Biochemist: The target is a nucleoside 2-deoxyribosyltransferase domain-containing protein from Actinomycetes, with this sequence: MRYVEAPEEHDGHGGLCVFLAGGISDCPDWQKIATAALDDLDITVFNPRRNNFPLHDPNAEAAQVGWEYRHLRRANLVMFWFPDSPTNHQPIALYELGTLVGQGSASFIVGTDPGYVRRTNAVTQLSLACPDLHVHTTLEDTIEACRTAVRASR

The starting nanobody, numbered sequentially along its chain, is: QVQLVESGGGSVQAGGSLRLSCAASGSISSIDYIGWYRQAPGKQRELVAAILDDDSTLYADFVKGRFTISRDNAKNTVYLQMNSLKPEDTAVYYCKALSIERGGSSRLRIYWGQGTQVTVSS

Predicted complex (target, then binder):
């Protein structure tokens, strides 16, 4: 597996690209768990979650948004996970999901923790826009669906 | 480089307890993820429990509160306390570490232990 973490740019090599989309701030580090669960695959993982976000750099947010925009478009598969969080409604992840659904050309996997505060909204909107899409309820099942999709594309 | 050595395996009767240890040759506080995995004969290797660098934990559904993962940074060791053991817990148990090396191009380092046998008699 190749691993690309923000703000590092993908070099265009390394086969099928999987983007880990979902809550970061005040969320469990599910991206690290997913990385560990996918590390045996011949893929490139895009992880937007970075260890040291430069909170004092006034350009950091715009740079992060730009990085996410480019790598979402480069990804062959987007794995969405919406963890339970006491404070984070994950509006950026919902926005990204809505964008991909509206474009209609992206391949994505979606899972939500049953405790995710906006779960009913997300699932209801997906049921209307993508009636054949299964929304997973555990990170383990979401990762397994991602692994299955990777194997099917080879 | 990190080397992982598992210990604490053995044979017990159903309802018994075992404590597995994963000793690291490098500092485990610099490791991003440490997980316990198991593989029964003829089955795929599966996650049992994991602990992250922020001490957050994850458990597989089949654990159902019977196992506890913990970390002792002073001893460079991760533990798996296994209680209320069942015959279906019989497997080789592996420790896995994941380290993200940053500085220019990020690199993922994967380390596996050699495994320790756990056998649970009915």
């Amino acid at each position: 597996m190749r691993y690309v973490e923000a703000p590092e740019e993908h070099d265009g090599h390394g086969g099928l690209c999987v983007f880990l989309a979902g809550g970061i701030s005040d969320c469990p580090d599910w991206q690290k768990i997913a990385t560990a669960a996918l590390d045996d695959l011949d893929i490139t993982v895009f992880n937007p979650r970075r260890n040291n976000f430069p909170l004092h750099d006034p350009n950091a947010e715009a740079a992060q948004v730009g990085w996410e925009y480019r790598h979402l478009r480069r990804a062959n598969l987007v794995m969405f996970w919406f963890p339970d969080s006491p404070t984070n409604h994950q509006p950026i992840a919902l926005y990204e999901l809505g964008t991909l659904v509206g474009q209609g050309s992206a391949s994505f996997i979606v899972g939500t923790d049953p405790g995710y505060v906006r779960r009913t909204n997300a699932v209801t909107q997906l049921s209307l826009a993508c009636p054949d899409l299964h929304v997973h309820t555990t990170l383990e099942d979401t990762i397994e669906a991602c692994r299955t999709a990777v194997r099917a594309s080879r | 480089q990190v080397q992982l050595v598992e210990s604490g395996g053995g044979s017990v009767q159903a309802g018994g307890s075992l404590r597995l240890s994963c000793a690291a040759s490098g500092s485990i506080s610099s490791i991003d993820y440490i997980g316990w995995y198991r593989q029964a004969p003829g089955k795929q290797r599966e996650l049992v429990a994991a602990i992250l660098d922020d001490d957050s934990t994850l458990y597989a559904d089949f654990v159902k509160g019977r196992f506890t993962i913990s970390r002792d940074n002073a001893k460079n060791t991760v533990y798996l306390q296994m209680n209320s053991l069942k015959p279906e817990d019989t497997a080789v148990y592996y420790c896995k570490a994941l380290s993200i090396e940053r500085g220019g191009s990020s690199r993922l380092r994967i380390y596996w232990g050699q495994g320790t046998q756990v056998t649970v008699s009915s």

Structural biologist: Every structure and outcome here comes from computation, not from experiment.

Biochemist: What does S56→L, in the nanobody's CDR2, do?

Structural biologist: It ranks lower, so the starting design remains our baseline. The serine has no steady partner, while leucine rests against target P28 and I33. Meanwhile binder Y33 loses its contact with target K32, so the added hydrophobic surface may come at the expense of the neighbouring fit.

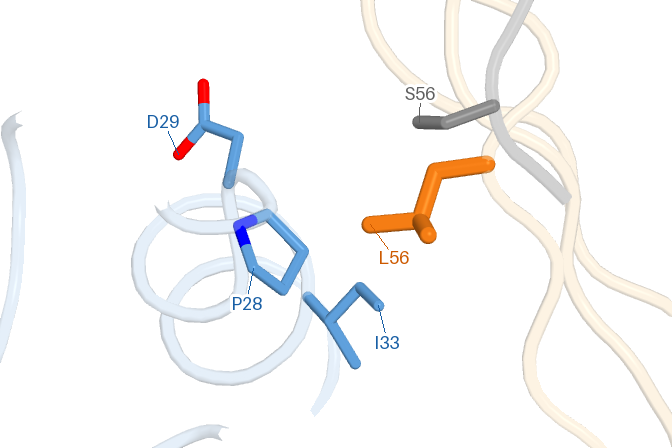
S56→L near target P28, D29 and I33, with the old side chain gray, the new one orange and target residues blue. These views use one predicted model apiece and draw its polar contacts as dashes; some don't hold up in repeat predictions, and the text doesn't count them.

Biochemist: How about S106→T, R109→Y and I110→T, all in CDR3?

Structural biologist: Predicted affinity is about the same, and the baseline stays. T106 keeps serine's hydroxyl, its contact with target Y3 and its hydrogen bonds to target E8. Position 109 has no lasting contact either way, and T110 trades packing against target D39 for a hydrogen bond. Binder Y33 and L108 lose touch with target K32 and T35, respectively, at no evident net cost.

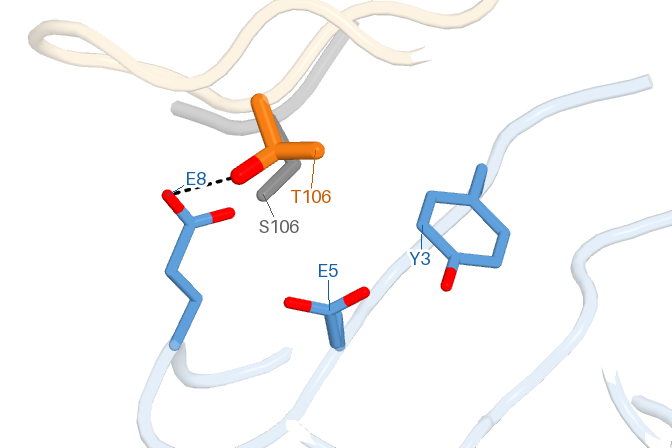
S106→T beside target Y3, E5 and E8.

Biochemist: And D32→W in CDR1, L52→N in CDR2, and K96→N and R102→K in CDR3?

Structural biologist: That is a large predicted loss, with no reliable placement of the nanobody. In the baseline, binder D32, K96 and R102 form salt bridges with target K32, D39 and E5, respectively, while L52 lies against target D29, K32 and I33. Removing complementary charges plausibly hurts, but no single mutation can be blamed.

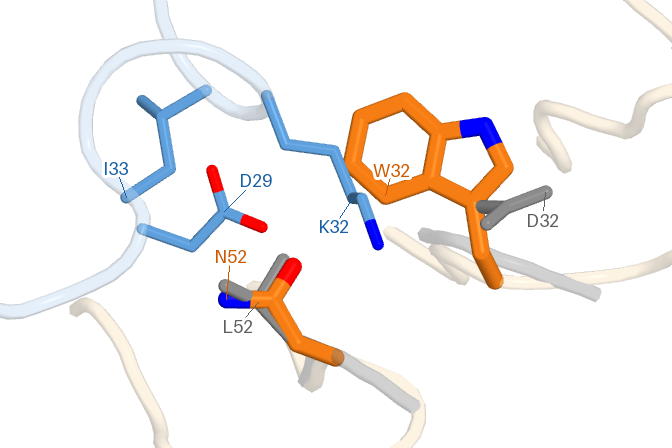
D32→W and L52→N overlaid on the earlier pose, near target D29, K32 and I33.

Biochemist: What about D32→N and Y33→H in CDR1, with S105→A in CDR3?

Structural biologist: The variant ranks far lower and has no dependable binding mode. Asparagine removes the charge that pairs with target K32, and histidine offers less surface than the tyrosine covering target K32 and A36. Binder S105 only grazes target E8, making the CDR1 changes the likelier cause.

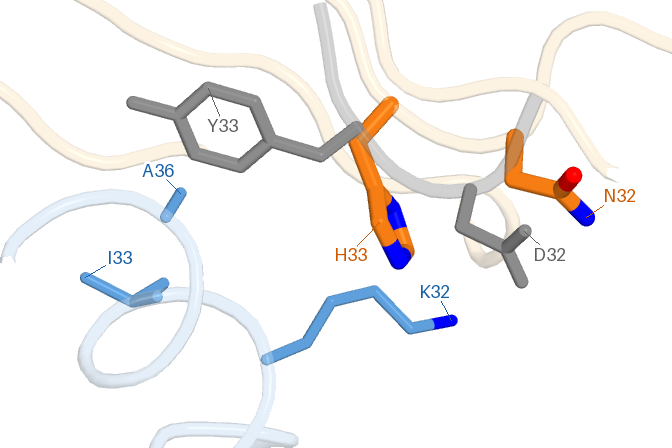
Y33→H and D32→N overlaid on the earlier pose, near target K32, I33 and A36.

Biochemist: Suppose CDR3 takes L98→F, G104→S, S105→G and S106→E.

Structural biologist: It becomes a much poorer predicted binder. Glutamate at 106 loses serine's hydrogen bonds to target E8 and brings negative charge near target E5, suggesting repulsion. Position 98 moves from target T35 and A36 to K32 and A36, and binder R102 approaches the similarly charged target K32. Positions 104 and 105 remain marginal.

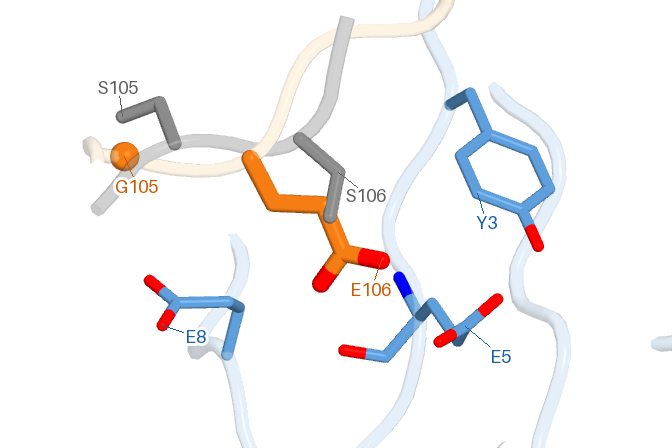
S106→E and S105→G beside target Y3, E5 and E8.

Biochemist: What comes of Y33→M in CDR1, with K96→R and G104→I in CDR3?

Structural biologist: Predicted affinity is far lower, and the new contacts are too uncertain to read. Baseline K96 bonds to the backbone of target A36 and pairs with target D39. Arginine keeps the charge but changes the geometry, while methionine removes the ring at 33. Either could disturb the fit.

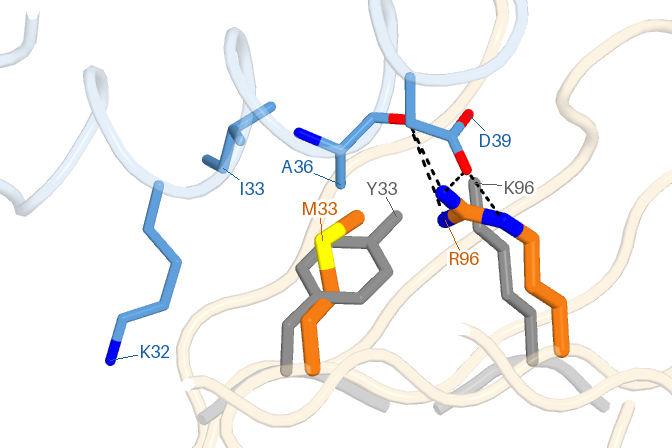
K96→R and Y33→M with target K32, I33, A36 and D39.

Biochemist: And Y33→M with L52→F in CDR2 and L108→I in CDR3?

Structural biologist: This combination underperforms in silico. F52 and I108 keep their predecessors' partners, but residue 33 exchanges target A36 for I33. Despite new contacts elsewhere, binder K96 loses its salt bridge to target D39, and L98 leaves target T35. Those losses may outweigh the additions.

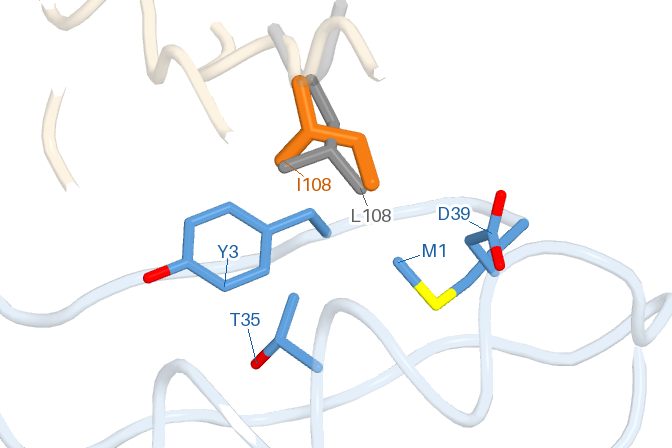
L108→I among target M1, Y3, T35 and D39.

Biochemist: What does L52→T do alone in CDR2?

Structural biologist: It ranks higher and becomes the baseline. Leucine touches target D29, K32 and I33, whereas threonine touches only I33. Binder S56 now meets target P28 and hydrogen-bonds to the backbone of target D29. The smaller side chain probably lets CDR2 settle closer, even though binder D54 ends up near that acidic D29.

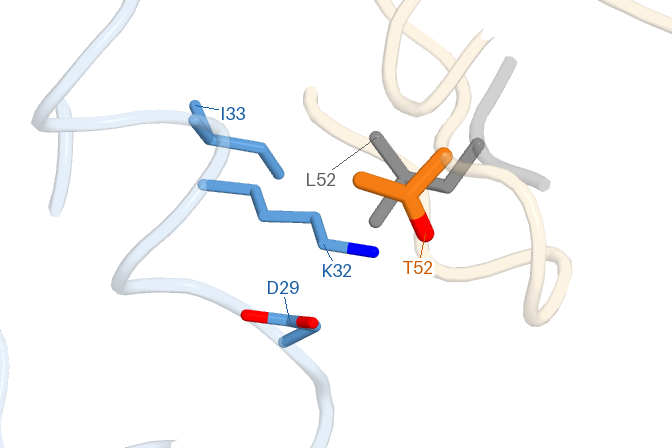
L52→T beside target D29, K32 and I33.

Biochemist: From there, what about Y33→R in CDR1, with T52→S and D54→W in CDR2?

Structural biologist: The predicted loss is large, and no trustworthy pose emerges. Baseline Y33 covers target I33 and A36, T52 touches target I33, and D54 pairs with target R49. Arginine may suit that nonpolar patch poorly, though the other mutations could contribute.

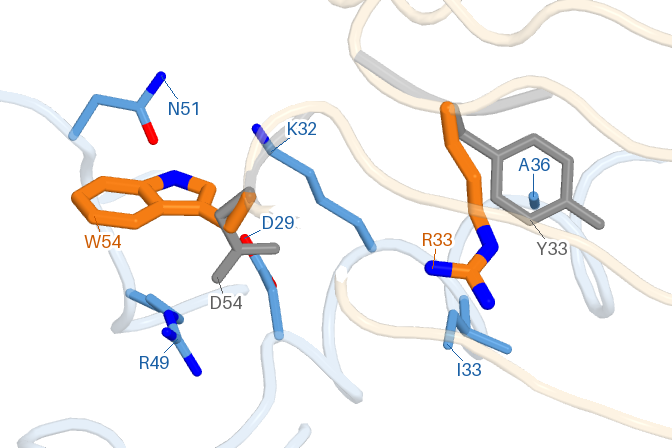
D54→W and Y33→R overlaid on the earlier pose, near target D29, K32, I33, A36, R49 and N51.

Biochemist: How does S56→L fare with T52 in place?

Structural biologist: It ranks lower than the baseline. Leucine keeps contact with target P28 and D29 and adds W30 and I33, but the hydrogen bond to the D29 backbone disappears. In this pose, a small polar residue seems worth more than extra hydrophobic contact.

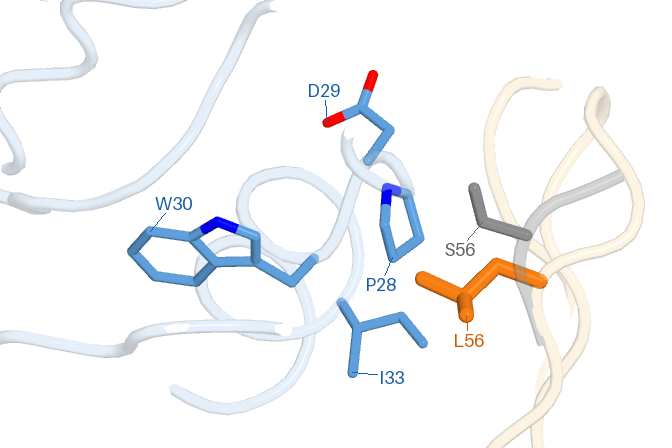
S56→L among target P28, D29, W30 and I33.

Biochemist: What about L58→Q in CDR2, with S106→D and L108→F in CDR3?

Structural biologist: Predicted affinity falls sharply. Q58 retains leucine's contacts with target I33 and L139, and F108 exchanges target T35 for R2 and D39. D106 bonds to the backbone of target E5 but gives up the bonds to E8 and sits near both glutamates. Charge repulsion is again a reasonable suspect.

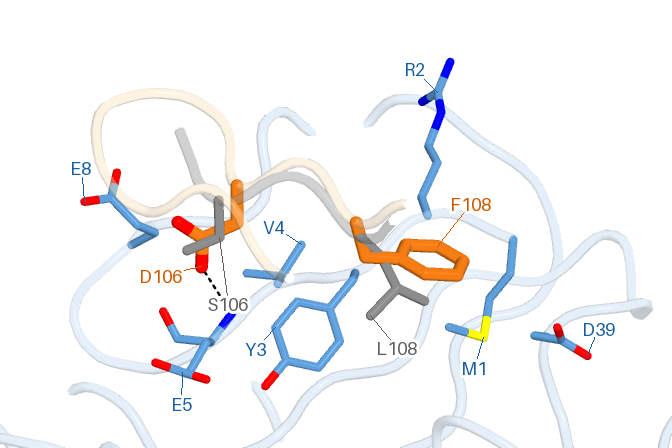
S106→D and L108→F with target M1, R2, Y3, V4, E5, E8 and D39.

Biochemist: And D53→G, D54→E and S56→T in CDR2, plus R102→G in CDR3?

Structural biologist: That gives a poorer predicted binder. The conservative E54 and T56 preserve their predecessors' interactions. The glycines, however, erase the salt bridges from binder D53 to target K32 and from R102 to target E5. That likely costs more than relieving their nearby like-charge encounters saves.

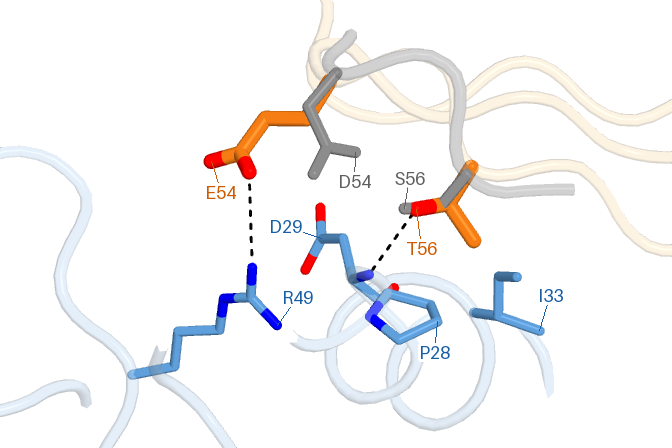
S56→T and D54→E near target P28, D29, I33 and R49.

Biochemist: How does a round with D32→N, D54→Y, L58→F and S106→R, spanning all three CDRs, turn out?

Structural biologist: It is a predicted loss. N32 still touches target K32 but cannot form the salt bridge. Y54 swaps the bridge to target R49 for hydrogen bonds with R50 and N51. F58 loses target L139, and R106 lies against target E5 and E8 without serine's hydrogen bonds. The cost could be spread across these sites.

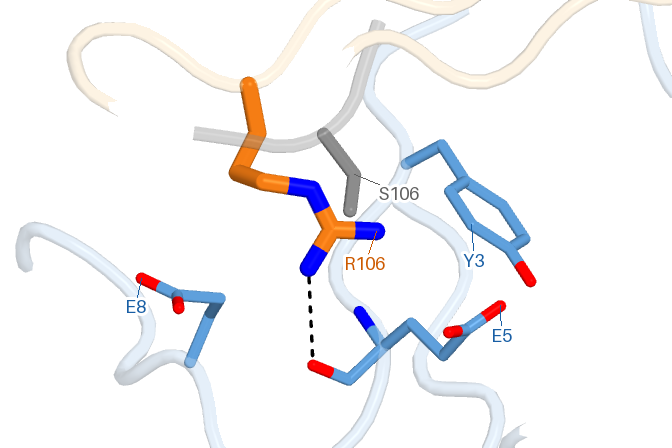
S106→R beside target Y3, E5 and E8.

Biochemist: What if CDR3 carries I100→P, R102→N, S106→D and L108→N?

Structural biologist: It underperforms heavily in silico, leaving no credible pose. Baseline I100, S106 and L108 all lean on target Y3, and R102 pairs with target E5. The mutations strip hydrophobic surface, constrain the backbone and make the loop more negative beside an acidic patch, any of which might matter.

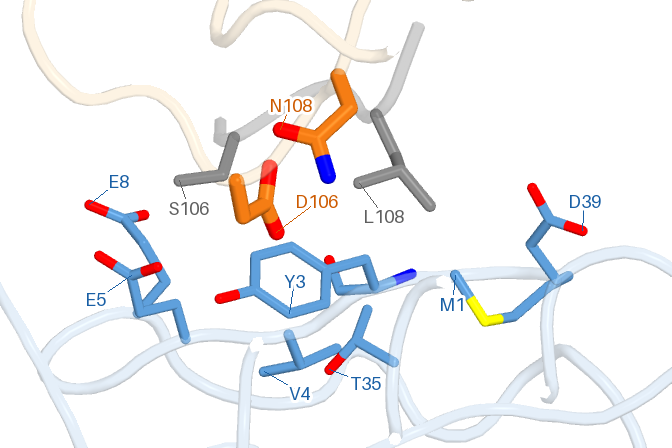
S106→D and L108→N with target M1, Y3, V4, E5, E8, T35 and D39.

Biochemist: What about T52→A in CDR2, with G104→R, S106→N and I110→L in CDR3?

Structural biologist: This one ranks lower. Each mutated position keeps its target partners: I33 for 52, a glancing E8 for 104, Y3 and E8 for 106, and D39 for 110. Elsewhere binder S56 loses target P28 and L98 loses target T35, while other contacts form. The contacts offer no clear explanation.

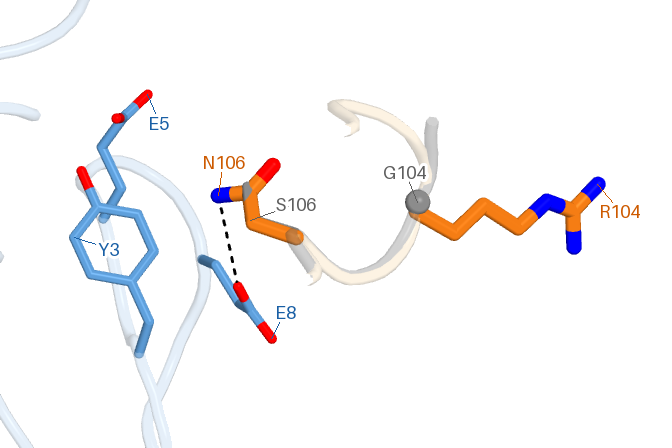
S106→N and G104→R beside target Y3, E5 and E8.

Biochemist: And I31→L in CDR1, D54→S in CDR2 and G104→M in CDR3?

Structural biologist: Together they bring a predicted gain, and all three enter the baseline. Position 31 still has no steady contact, and 104 still only brushes target E8. S54 gives up the salt bridge to target R49 but removes a negative charge beside target D29. That relief may help, although it is never tested alone.

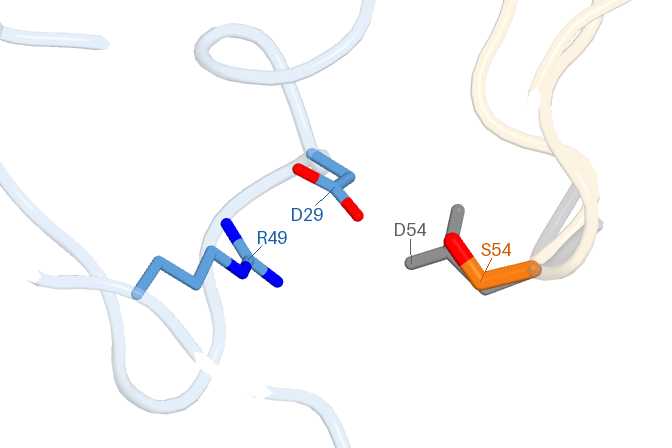
D54→S near target D29 and R49.

Biochemist: What happens with S56→L and L58→Y in CDR2, plus S106→L and L108→T in CDR3?

Structural biologist: The set outperforms the baseline in silico and is carried forward. The pose shifts. Where L58 touches target I33 and L139, Y58 spans I33, A37, E140 and I143 and hydrogen-bonds to E144, as suits a ring tipped with a hydroxyl. Binder Y33 and framework Y37 both gain hydrogen bonds to target D39.

L56 rests on target D29 and I33, and L106 on target Y3, E5 and E8, each without serine's hydrogen bonding. T108 keeps target Y3 but drops M1 and T35. The new pose may explain why L56 is now tolerated, but credit belongs to the whole set.

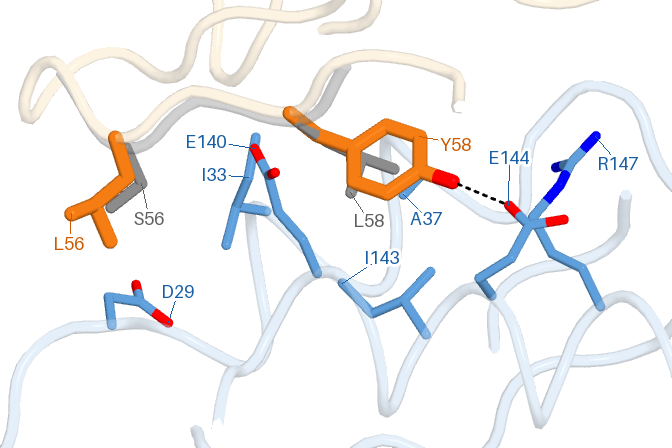
L58→Y and S56→L, with the old binder overlaid on the new pose, near target D29, I33, A37, E140, I143, E144 and R147.

Biochemist: What about Y33→W in CDR1, I51→T and Y58→S in CDR2, and L106→V in CDR3?

Structural biologist: It ranks far lower, so the baseline stands. The pose moves again, and binder positions 33 and 37 lose their hydrogen bonds to target D39. S58 touches target I33 and bonds to E140 but lacks tyrosine's reach. T51 loses a faint contact with target I33, while V106 keeps leucine's partners. Losing the two tyrosines is the likeliest cause.

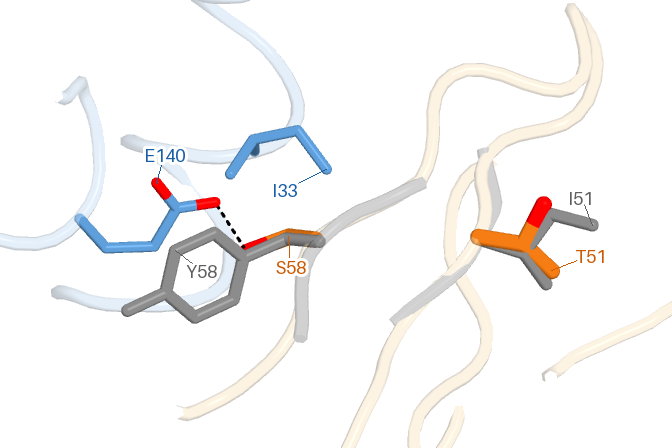
Y58→S and I51→T, with the old binder overlaid on the new pose, near target I33 and E140.

Biochemist: Which design is best overall?

Structural biologist: The one carrying I31→L, L52→T, D54→S, S56→L, L58→Y, G104→M, S106→L and L108→T. It ranks far higher than the start, with a confidently predicted interface. Its sequence is: QVQLVESGGGSVQAGGSLRLSCAASGSISSLDYIGWYRQAPGKQRELVAAITDSDLTYYADFVKGRFTISRDNAKNTVYLQMNSLKPEDTAVYYCKALSIERGMSLRTRIYWGQGTQVTVSS

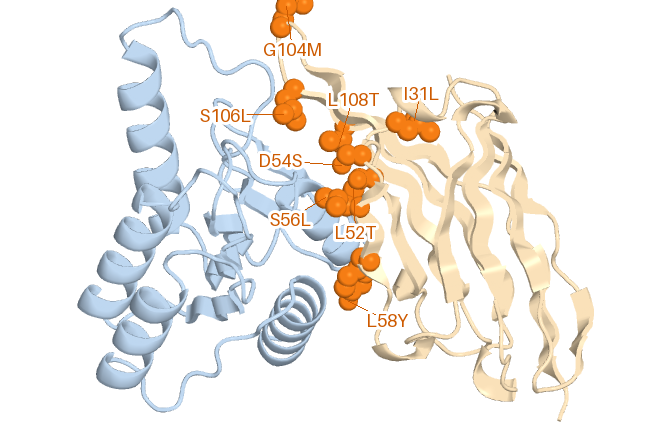
The final complex, with the target pale blue, the binder pale orange and side chains that differ from the start as orange spheres.

Biochemist: So what does this target want from a binder?

Structural biologist: The predictions favor tyrosines against its helices, flanked by complementary charges. Binder Y33 covers target T35 and A36 and joins framework Y37 in bonding to target D39. Binder Y58 reaches from target I33 to E144, and framework L47 meets target A37 and D40. Around them, binder D32 and D53 pair with target K32, K96 with target D39, and R102 with target E5.

They also favor threonine over leucine at binder 52, the only gain traced to a single mutation, and uncharged side chains at 100, 106 and 108 around target Y3. Binder 56 depends on context: leucine loses alone but belongs to the best combination.

The predictions argue against acids at binder 106, replacing Y33, shrinking Y58 to serine, and removing the salt bridges to target K32, D39 and E5, though each of those warnings is inferred from mutations made in combination.